The binder covered a mostly helical surface of the putative anti-sigma-B factor antagonist (anti-anti-sigma-B factor) from Legionella, where hydrophobic side chains lay alongside a group of basic ones. The binder was a nanobody, and both chains are numbered sequentially here, without an antibody numbering scheme. All structures and effects on binding were computed, and none was measured.

Target sequence: MTTIKFKPETNLTFKTVVTVRNQLYQAMAESPAEKFCLDLSAVNHCDSAGLALIIEARKLCKQKNKIFDVVGISPETQSLAEFCGVKSLLQFA

Starting nanobody: DVQLVESGGGLVQAGGSLRLSCAASGFTFSDYMMYWGRQAPGKGREWVSGIRPKDGSTAYASSVKGRFTISRDNAKNTLYLQMNNLKPEDTALYYCAKLDVSEDSLNSYWGQGTQVTVSS

Folding the sequences together gives this model.
């Protein structure tokens, strides 16, 4: 099983999230890998932008029949996910 | 069009209190999750506290739990944040946000913010 790892290294804000999303799209499109791993360990605090990126990445992996994994989720993002009722979407099989 | 207008910010000494307000329009306020976020100079945005539409249940970031209280007044389409025992690290631009969440997307709509500055 091959895995792409995508690790954004910029702050996730409303302004920067579009760029990071495009980079994620390109990484996913350019690889035949069966698994995609989103590594958020280098991302500074963000309110909803990090969670939105996770949800979008999961959607894209579902569309491309790839296994989705995410690591390095901050406590703030986990807390927001619990508040939004989407924590189960972040738990992996 | 969604509009969110924050007010109530200012300069306050450490240990003090402020109450922020957010006037909402352009959507059915009572139907949506609302939250406060903040952005300190040179840092990314951080969510602070949220309140759910139906049961009014709340959640808080660990850094503010016990000091801040979120509330909403659906009759006035207004979101509030009572901030007590303020610390210099609470200095930030505070913004309120409307969350639109589904299994496939999350969108935040927010205002321009109100500045809170806490001096020692």
């Amino acid at each position: 099983m091959t895995t792409i790892k995508f690790k954004p290294e910029t702050n996730l804000t409303f302004k920067t999230v579009v760029t990071v999303r495009n980079q994620l799209y390109q990484a996913m499109a350019e690889s035949p890998a069966e698994k995609f791993c989103l590594d958020l360990s280098a991302v500074n605090h963000c309110d909803s932008a990090g969670l939105a990126l996770i949800i979008e990445a999961r959607k894209l992996c579902k569309q491309k029949n790839k296994i989705f994994d995410v690591v390095g989720i901050s406590p703030e993002t986990q807390s927001l996910a619990e508040f939004c009722g989407v924590k189960s979407l972040l738990q992996f099989a | 069009d969604v509009q969110l207008v924050e007010s109530g910010g200012g300069l306050v000494q450490a240990g003090g209190s402020l109450r922020l307000s957010c006037a909402a329009s352009g959507f059915t306020f009572s139907d949506y999750m609302m939250y406060w976020g903040r952005q300190a100079p040179g840092k990314g945005r951080e969510w602070v506290s949220g309140i759910r539409p139906k049961d009014g249940s709340t959640a808080y970031a660990s850094s503010v739990k016990g000091r801040f209280t979120i509330s909403r007044d659906n009759a006035k389409n207004t979101l509030y944040l009572q901030m007590n025992n303020l610390k210099p690290e609470d200095t930030a631009l505070y913004y309120c946000a409307k969350l639109d969440v589904s299994e496939d997307s999350l969108n935040s709509y927010w205002g321009q913010g109100t500045q809170v500055t806490v001096s020692s």

At the start, nanobody residues Met33, Trp47, Arg52, Ala59 and Leu99 gathered around target Phe83, while Tyr35 and Ser108 formed hydrogen bonds to target Ser48. Leu106, in the CDR3 loop, lay along the helix carrying that serine. Each trial altered the best design so far, called the baseline.

## Trial 1: Y35K + L106H

With Y35K + L106H, predicted affinity decreased sharply, and the pair was discarded. Tyr35 had bonded to target Ser48, and Leu106 had rested against target Ser48, Leu51, Ala52 and Ile55. The variant could not be placed reliably. A charged lysine and a polar histidine may have suited this largely nonpolar helix poorly, though their effects were not separated.

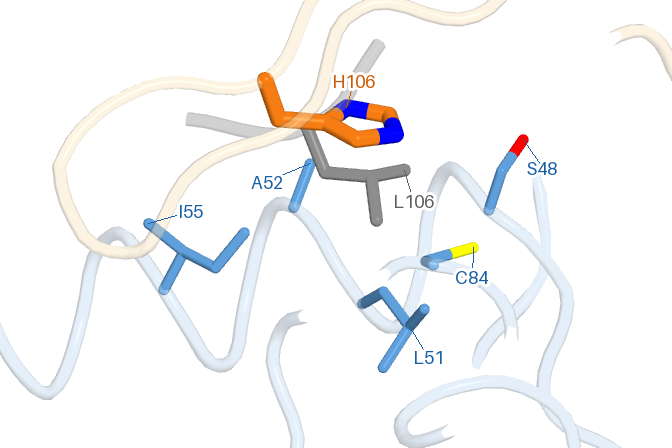
L106H is shown with the old side chain in gray, the new one in orange, and target Ser48, Leu51, Ala52, Ile55 and Cys84 in blue. In every panel, a dashed line is a polar contact in that particular model; only those that persist from model to model count as bonds in the text.

## Trial 2: M33I + E103A

M33I + E103A left computed binding about level, so the baseline stood. Ile33 in CDR1 kept methionine's contacts with target Phe83 and Cys84. Glu103 had leaned on target Leu89, whereas Ala103 formed a backbone hydrogen bond to target Arg58. Losses elsewhere may have offset that bond: Tyr35 no longer bonded to target Ser48, and Trp47 lost its packing against target Leu80 and Phe83.

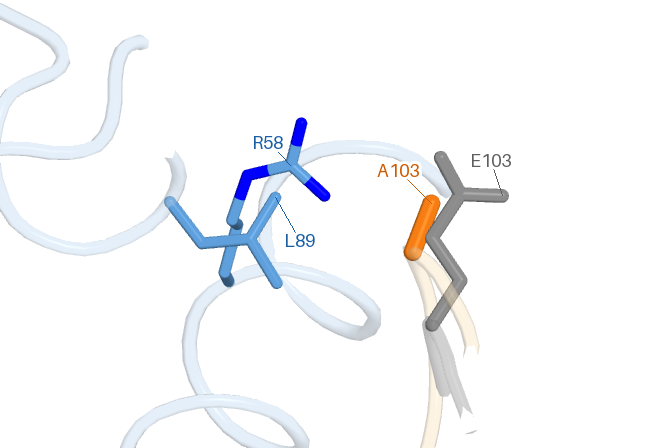
E103A is shown with target Arg58 and Leu89.

## Trial 3: S102G + S105W

S102G + S105W gave a poorer predicted binder and was dropped. Of these CDR3 serines, Ser102 had made no lasting contact and Ser105 had only grazed target Ile55. No dependable pose emerged afterward. Glycine may have loosened the loop, or tryptophan may have been too large for the space beside the helix.

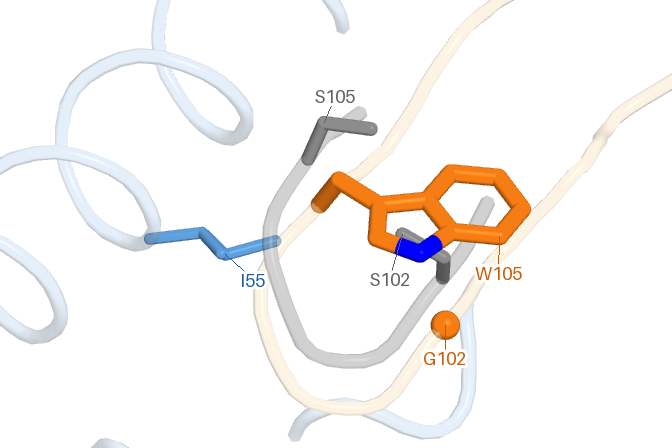
S102G + S105W is shown with target Ile55.

## Trial 4: D55S + L99M + S102T

Predicted affinity hardly moved with D55S + L99M + S102T, which was not kept. Position 55 stayed out of contact, Thr102 brushed target Leu89, and Met99 retained leucine's contact with target Cys84 but not Phe83. Val101 gained contact with target Val86, and target Arg58 formed a hydrogen bond with the nanobody backbone at Glu103 and a salt bridge with nanobody Asp104. Perhaps balancing these gains, Trp47 lost target Phe83 and Ser108 lost its bond to target Ser48.

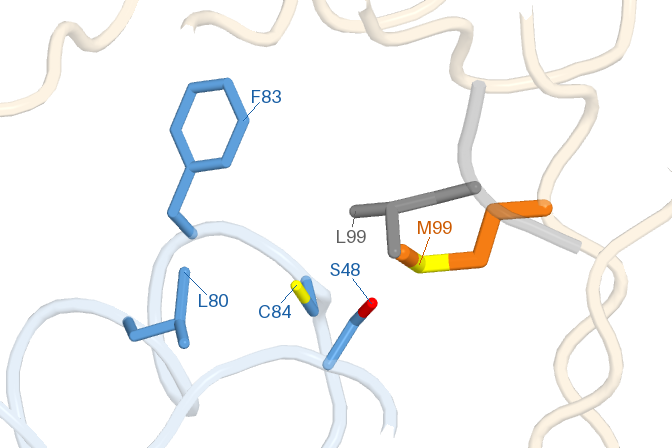
L99M is shown with target Ser48, Leu80, Phe83 and Cys84.

## Trial 5: M33Y + G50F

After M33Y + G50F, the modelled interface deteriorated greatly, and the baseline remained. Met33 had pressed against target Phe83 and Cys84, while Gly50 in CDR2 had just reached Phe83. Adding aromatic rings so close to that target side chain probably crowded it, although the variant had no reliable pose to confirm this.

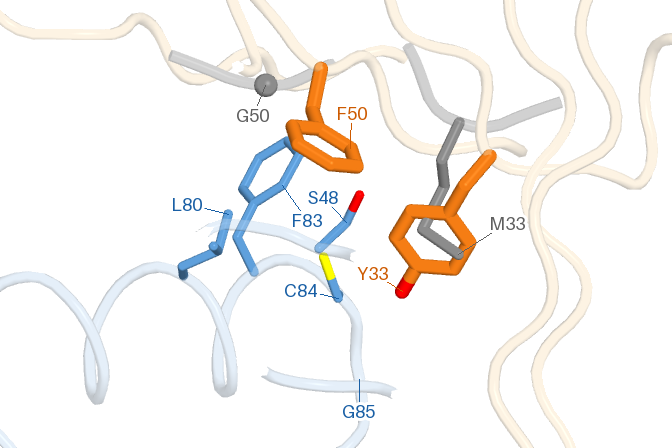
M33Y + G50F is shown with target Ser48, Leu80, Phe83, Cys84 and Gly85.

## Trial 6: M33L + R52K + N107T

M33L + R52K + N107T made no clear difference to computed binding and was set aside. Leu33 touched target Phe83 but no longer Cys84. Lys52 also lay against target Phe83, without arginine's hydrogen bond to its backbone, and position 107 remained unengaged. The new Val101 contact and Glu103 backbone bond of trial 4 reappeared, but Tyr35 and Ser108 lost their bonds to target Ser48, and Trp47 lost target Phe83.

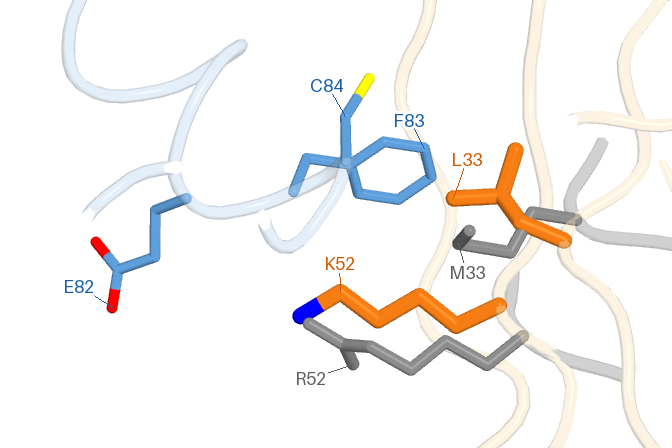
M33L + R52K is shown with target Glu82, Phe83 and Cys84.

## Trial 7: D104I + S105T + S108G

Computed binding went down steeply with D104I + S105T + S108G, and none was retained. Asp104 had lain against target Lys59, Ser105 had skimmed target Ile55, and Ser108 had bonded to target Ser48. The new pose was uncertain. Removing a negative charge beside a basic patch was a plausible cause, whereas the Ser108 bond had already vanished in trials 4 and 6 without a net penalty.

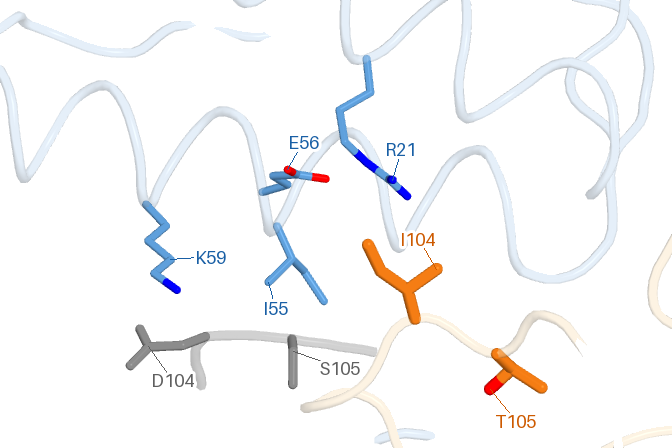
D104I + S105T is shown with the variant laid onto the earlier design's pose, beside target Arg21, Ile55, Glu56 and Lys59.

## Trial 8: V101I + L106Y

V101I + L106Y decreased predicted affinity, leaving the baseline in place. Val101 had lightly touched target Cys84 and Val86, and Leu106 had fitted along the target helix from Ser48 to Ile55. As in trial 1, a variant with a ring at position 106 had no trustworthy pose. This suggested a preference for an aliphatic side chain there, although both trials included another replacement.

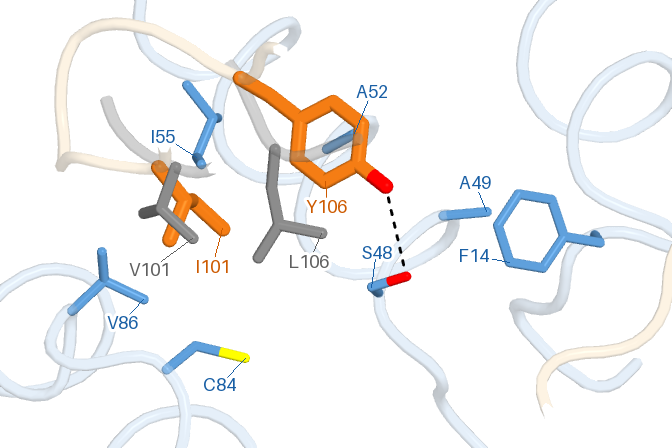
V101I + L106Y is shown with target Phe14, Ser48, Ala49, Ala52, Ile55, Cys84 and Val86.

## Trial 9: M33L + K54Y + L99M

M33L + K54Y + L99M produced a far better predicted binder, which became the baseline. Met33 and Leu99 had each contacted target Phe83 and Cys84; now Leu33 met the phenylalanine and Met99 the cysteine. Tyr54, like the lysine before it, had no steady partner. Val101 gained target Val86, the Glu103 backbone bonded to target Arg58, and Asp104 formed a salt bridge with target Lys62, while Ser108 lost its bond to target Ser48.

Exchanging the branched leucine and flexible methionine may have improved the hydrophobic fit. However, M33L and L99M had each appeared in a neutral trial, so the gain could have come from their pairing, from K54Y, or from all three.

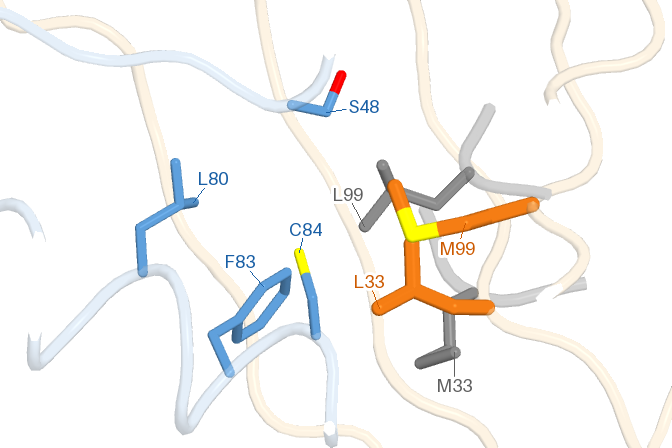
M33L + L99M is shown with target Ser48, Leu80, Phe83 and Cys84.

## Trial 10: M99L + V101I

On this baseline, M99L + V101I lowered computed binding and was rejected. Leu99 contacted target Cys84 as methionine had, and Ile101 reached that cysteine as well as target Val86. The added contact brought no net benefit, possibly because these branched side chains fitted less comfortably around the cysteine.

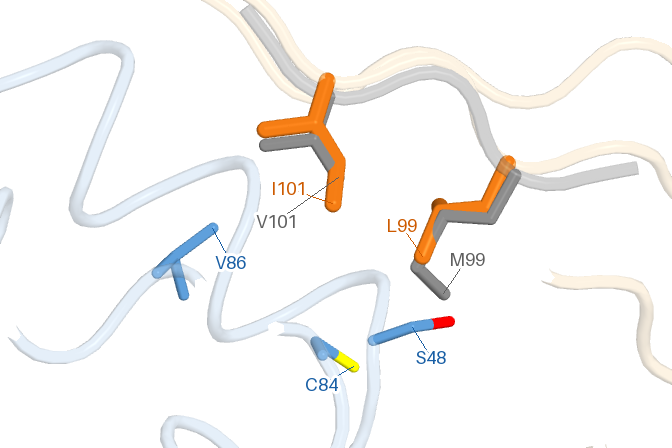
M99L + V101I is shown with target Ser48, Cys84 and Val86.

## Trial 11: S102T + N107T

The modelled interface improved with S102T + N107T, and both were carried forward. Thr102 grazed target Leu89 just as serine had, and position 107 still made no regular contact, so the contacts did not explain the gain. Threonine's branching may have steadied CDR3 in this setting, though each replacement had earlier been part of a neutral trial.

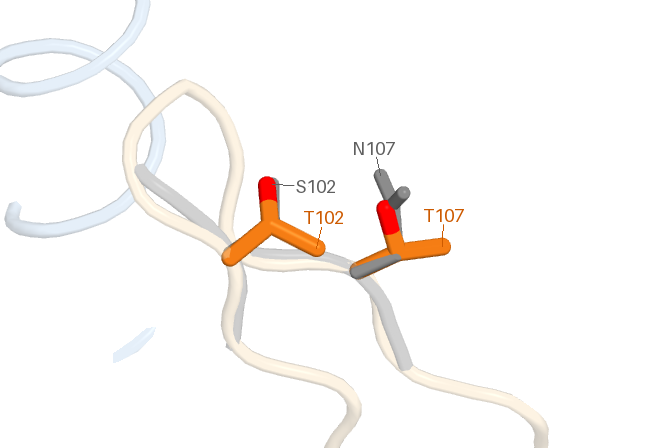
S102T + N107T is shown with no target residue near enough to be drawn.

## Trial 12: D100Q + E103A

D100Q + E103A left predicted affinity essentially unchanged and was not adopted. Neither aspartate nor glutamine at position 100 engaged the target consistently. Ala103 preserved the hydrogen bond to target Arg58, which ran through the backbone and so needed no glutamate side chain, in agreement with trial 2.

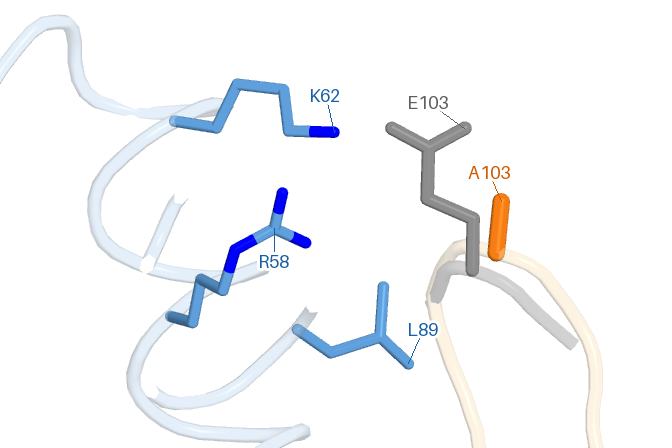
E103A is shown with target Arg58, Lys62 and Leu89.

## Trial 13: Y35H + A59M + E103D

Y35H + A59M + E103D made a poorer predicted binder, and the baseline held. Tyr35 had by now only brushed target Phe14 and Ser48, and His35 brushed just the serine. Met59 extended beyond alanine's contact with target Phe83 to Ser79 and Leu80, while Asp103 kept the backbone bond to target Arg58. Extra bulk at position 59 may have disturbed the fit, but its effect was not isolated.

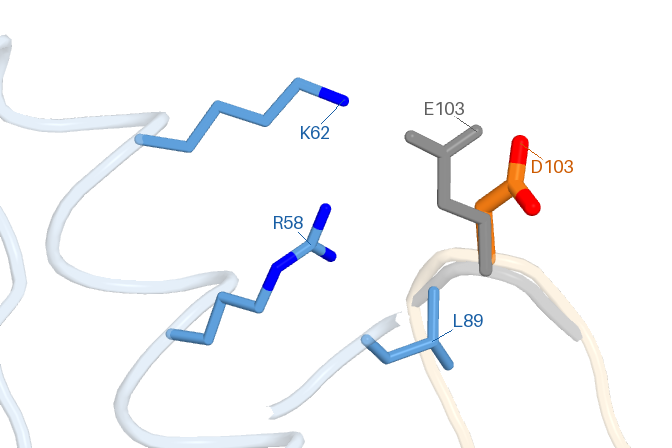
E103D is shown with target Arg58, Lys62 and Leu89.

## Trial 14: R52K + M99L + E103D

With R52K + M99L + E103D, computed binding went down greatly, and the set was discarded. Lys52 stayed against target Phe83 but lacked arginine's hydrogen bonds to the target backbone at Glu82 and Phe83. Leu99 and Asp103 kept their predecessors' contacts.

Arginine's broad guanidinium group can bridge neighboring carbonyls, making the lost bonds a reasonable suspect. Yet R52K had been tolerated in trial 6, before the bond to target Glu82 had formed, and the other replacements had each appeared in an unfavorable trial.

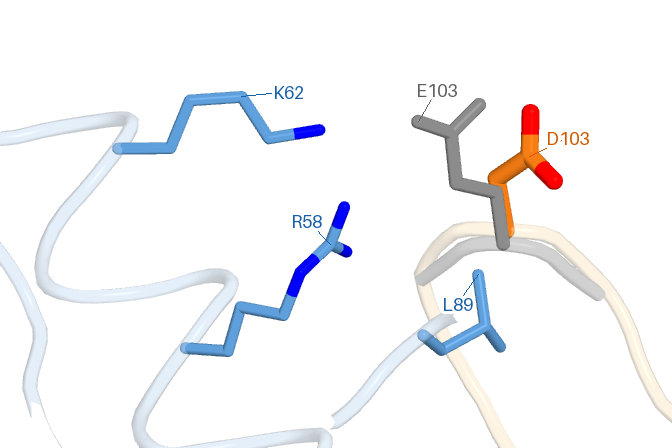
E103D is shown beside target Arg58, Lys62 and Leu89.

## Trial 15: A59V + S105N

Predicted affinity decreased with A59V + S105N, so neither was kept. Val59 contacted target Phe83 as alanine had, and Asn105 added a faint touch on target Lys59 to serine's on Ile55. These small changes offered no clear explanation, though trials 3 and 13 had also enlarged one of these residues and fared poorly.

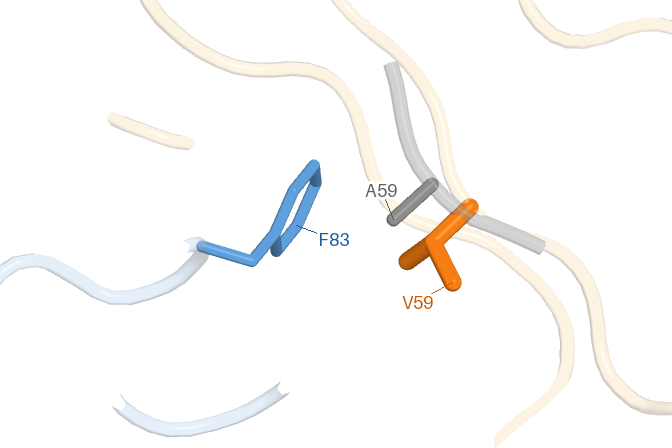
A59V is shown with target Phe83.

## Trial 16: L33V + R52H + E103Y

L33V + R52H + E103Y caused the modelled interface to deteriorate severely and was rejected. Leu33 and Arg52 had both lain against target Phe83, with the arginine also bonding to the target backbone, and the Glu103 backbone had bonded to target Arg58. The variant had no reliable placement. The shorter valine and histidine may have failed to reach their partners, though the bulky tyrosine could also have contributed.

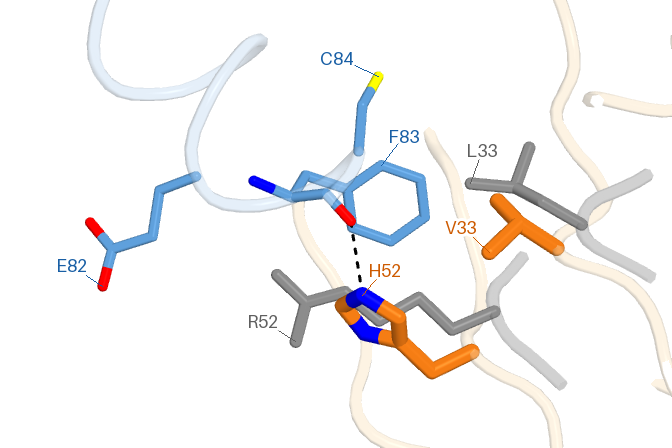
L33V + R52H is shown with target Glu82, Phe83 and Cys84.

## The final design and the target's preferences

The best design was the baseline from trial 11, carrying M33L + K54Y + L99M + S102T + N107T. It was a far better predicted binder than the start, although its interface was modelled with only moderate confidence.

Final nanobody: DVQLVESGGGLVQAGGSLRLSCAASGFTFSDYLMYWGRQAPGKGREWVSGIRPYDGSTAYASSVKGRFTISRDNAKNTLYLQMNNLKPEDTALYYCAKMDVTEDSLTSYWGQGTQVTVSS

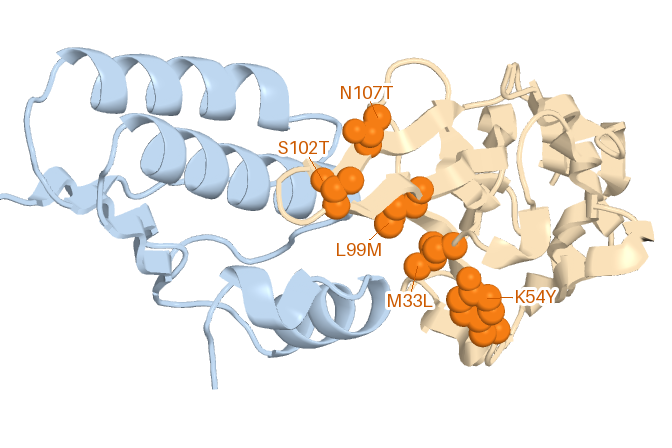
The whole final complex is shown with the target in pale blue, the binder in pale orange, and side chains that differ from the start as orange spheres.

The predictions favored a close hydrophobic fit around target Phe83, Cys84 and Val86, supplied by nanobody Leu33, a small Ala59, a flexible Met99 and Val101, with Arg52 bonding to the adjoining target backbone. The aliphatic Leu106 covered target Ala52 and Ile55, and framework Arg45 and Trp110 rested against target Phe14. At the basic patch, the acidic Asp104 met target Lys59 and Lys62, while position 103 bonded to target Arg58 through its backbone and accepted alanine. Tyr54, Thr102 and Thr107 belonged to the favored combination despite having little or no target contact.

The predictions disfavored combinations that put aromatic rings at nanobody positions 33, 50 or 106, enlarged positions 59, 101 or 105, or replaced Tyr35 or Asp104. On the improved baselines, the same held for replacing Arg52 or Met99. Because every trial combined replacements, these preferences remained inferences, but together they pointed to snug nonpolar packing with polar anchors beside it, and away from adding bulk merely to touch more of the target.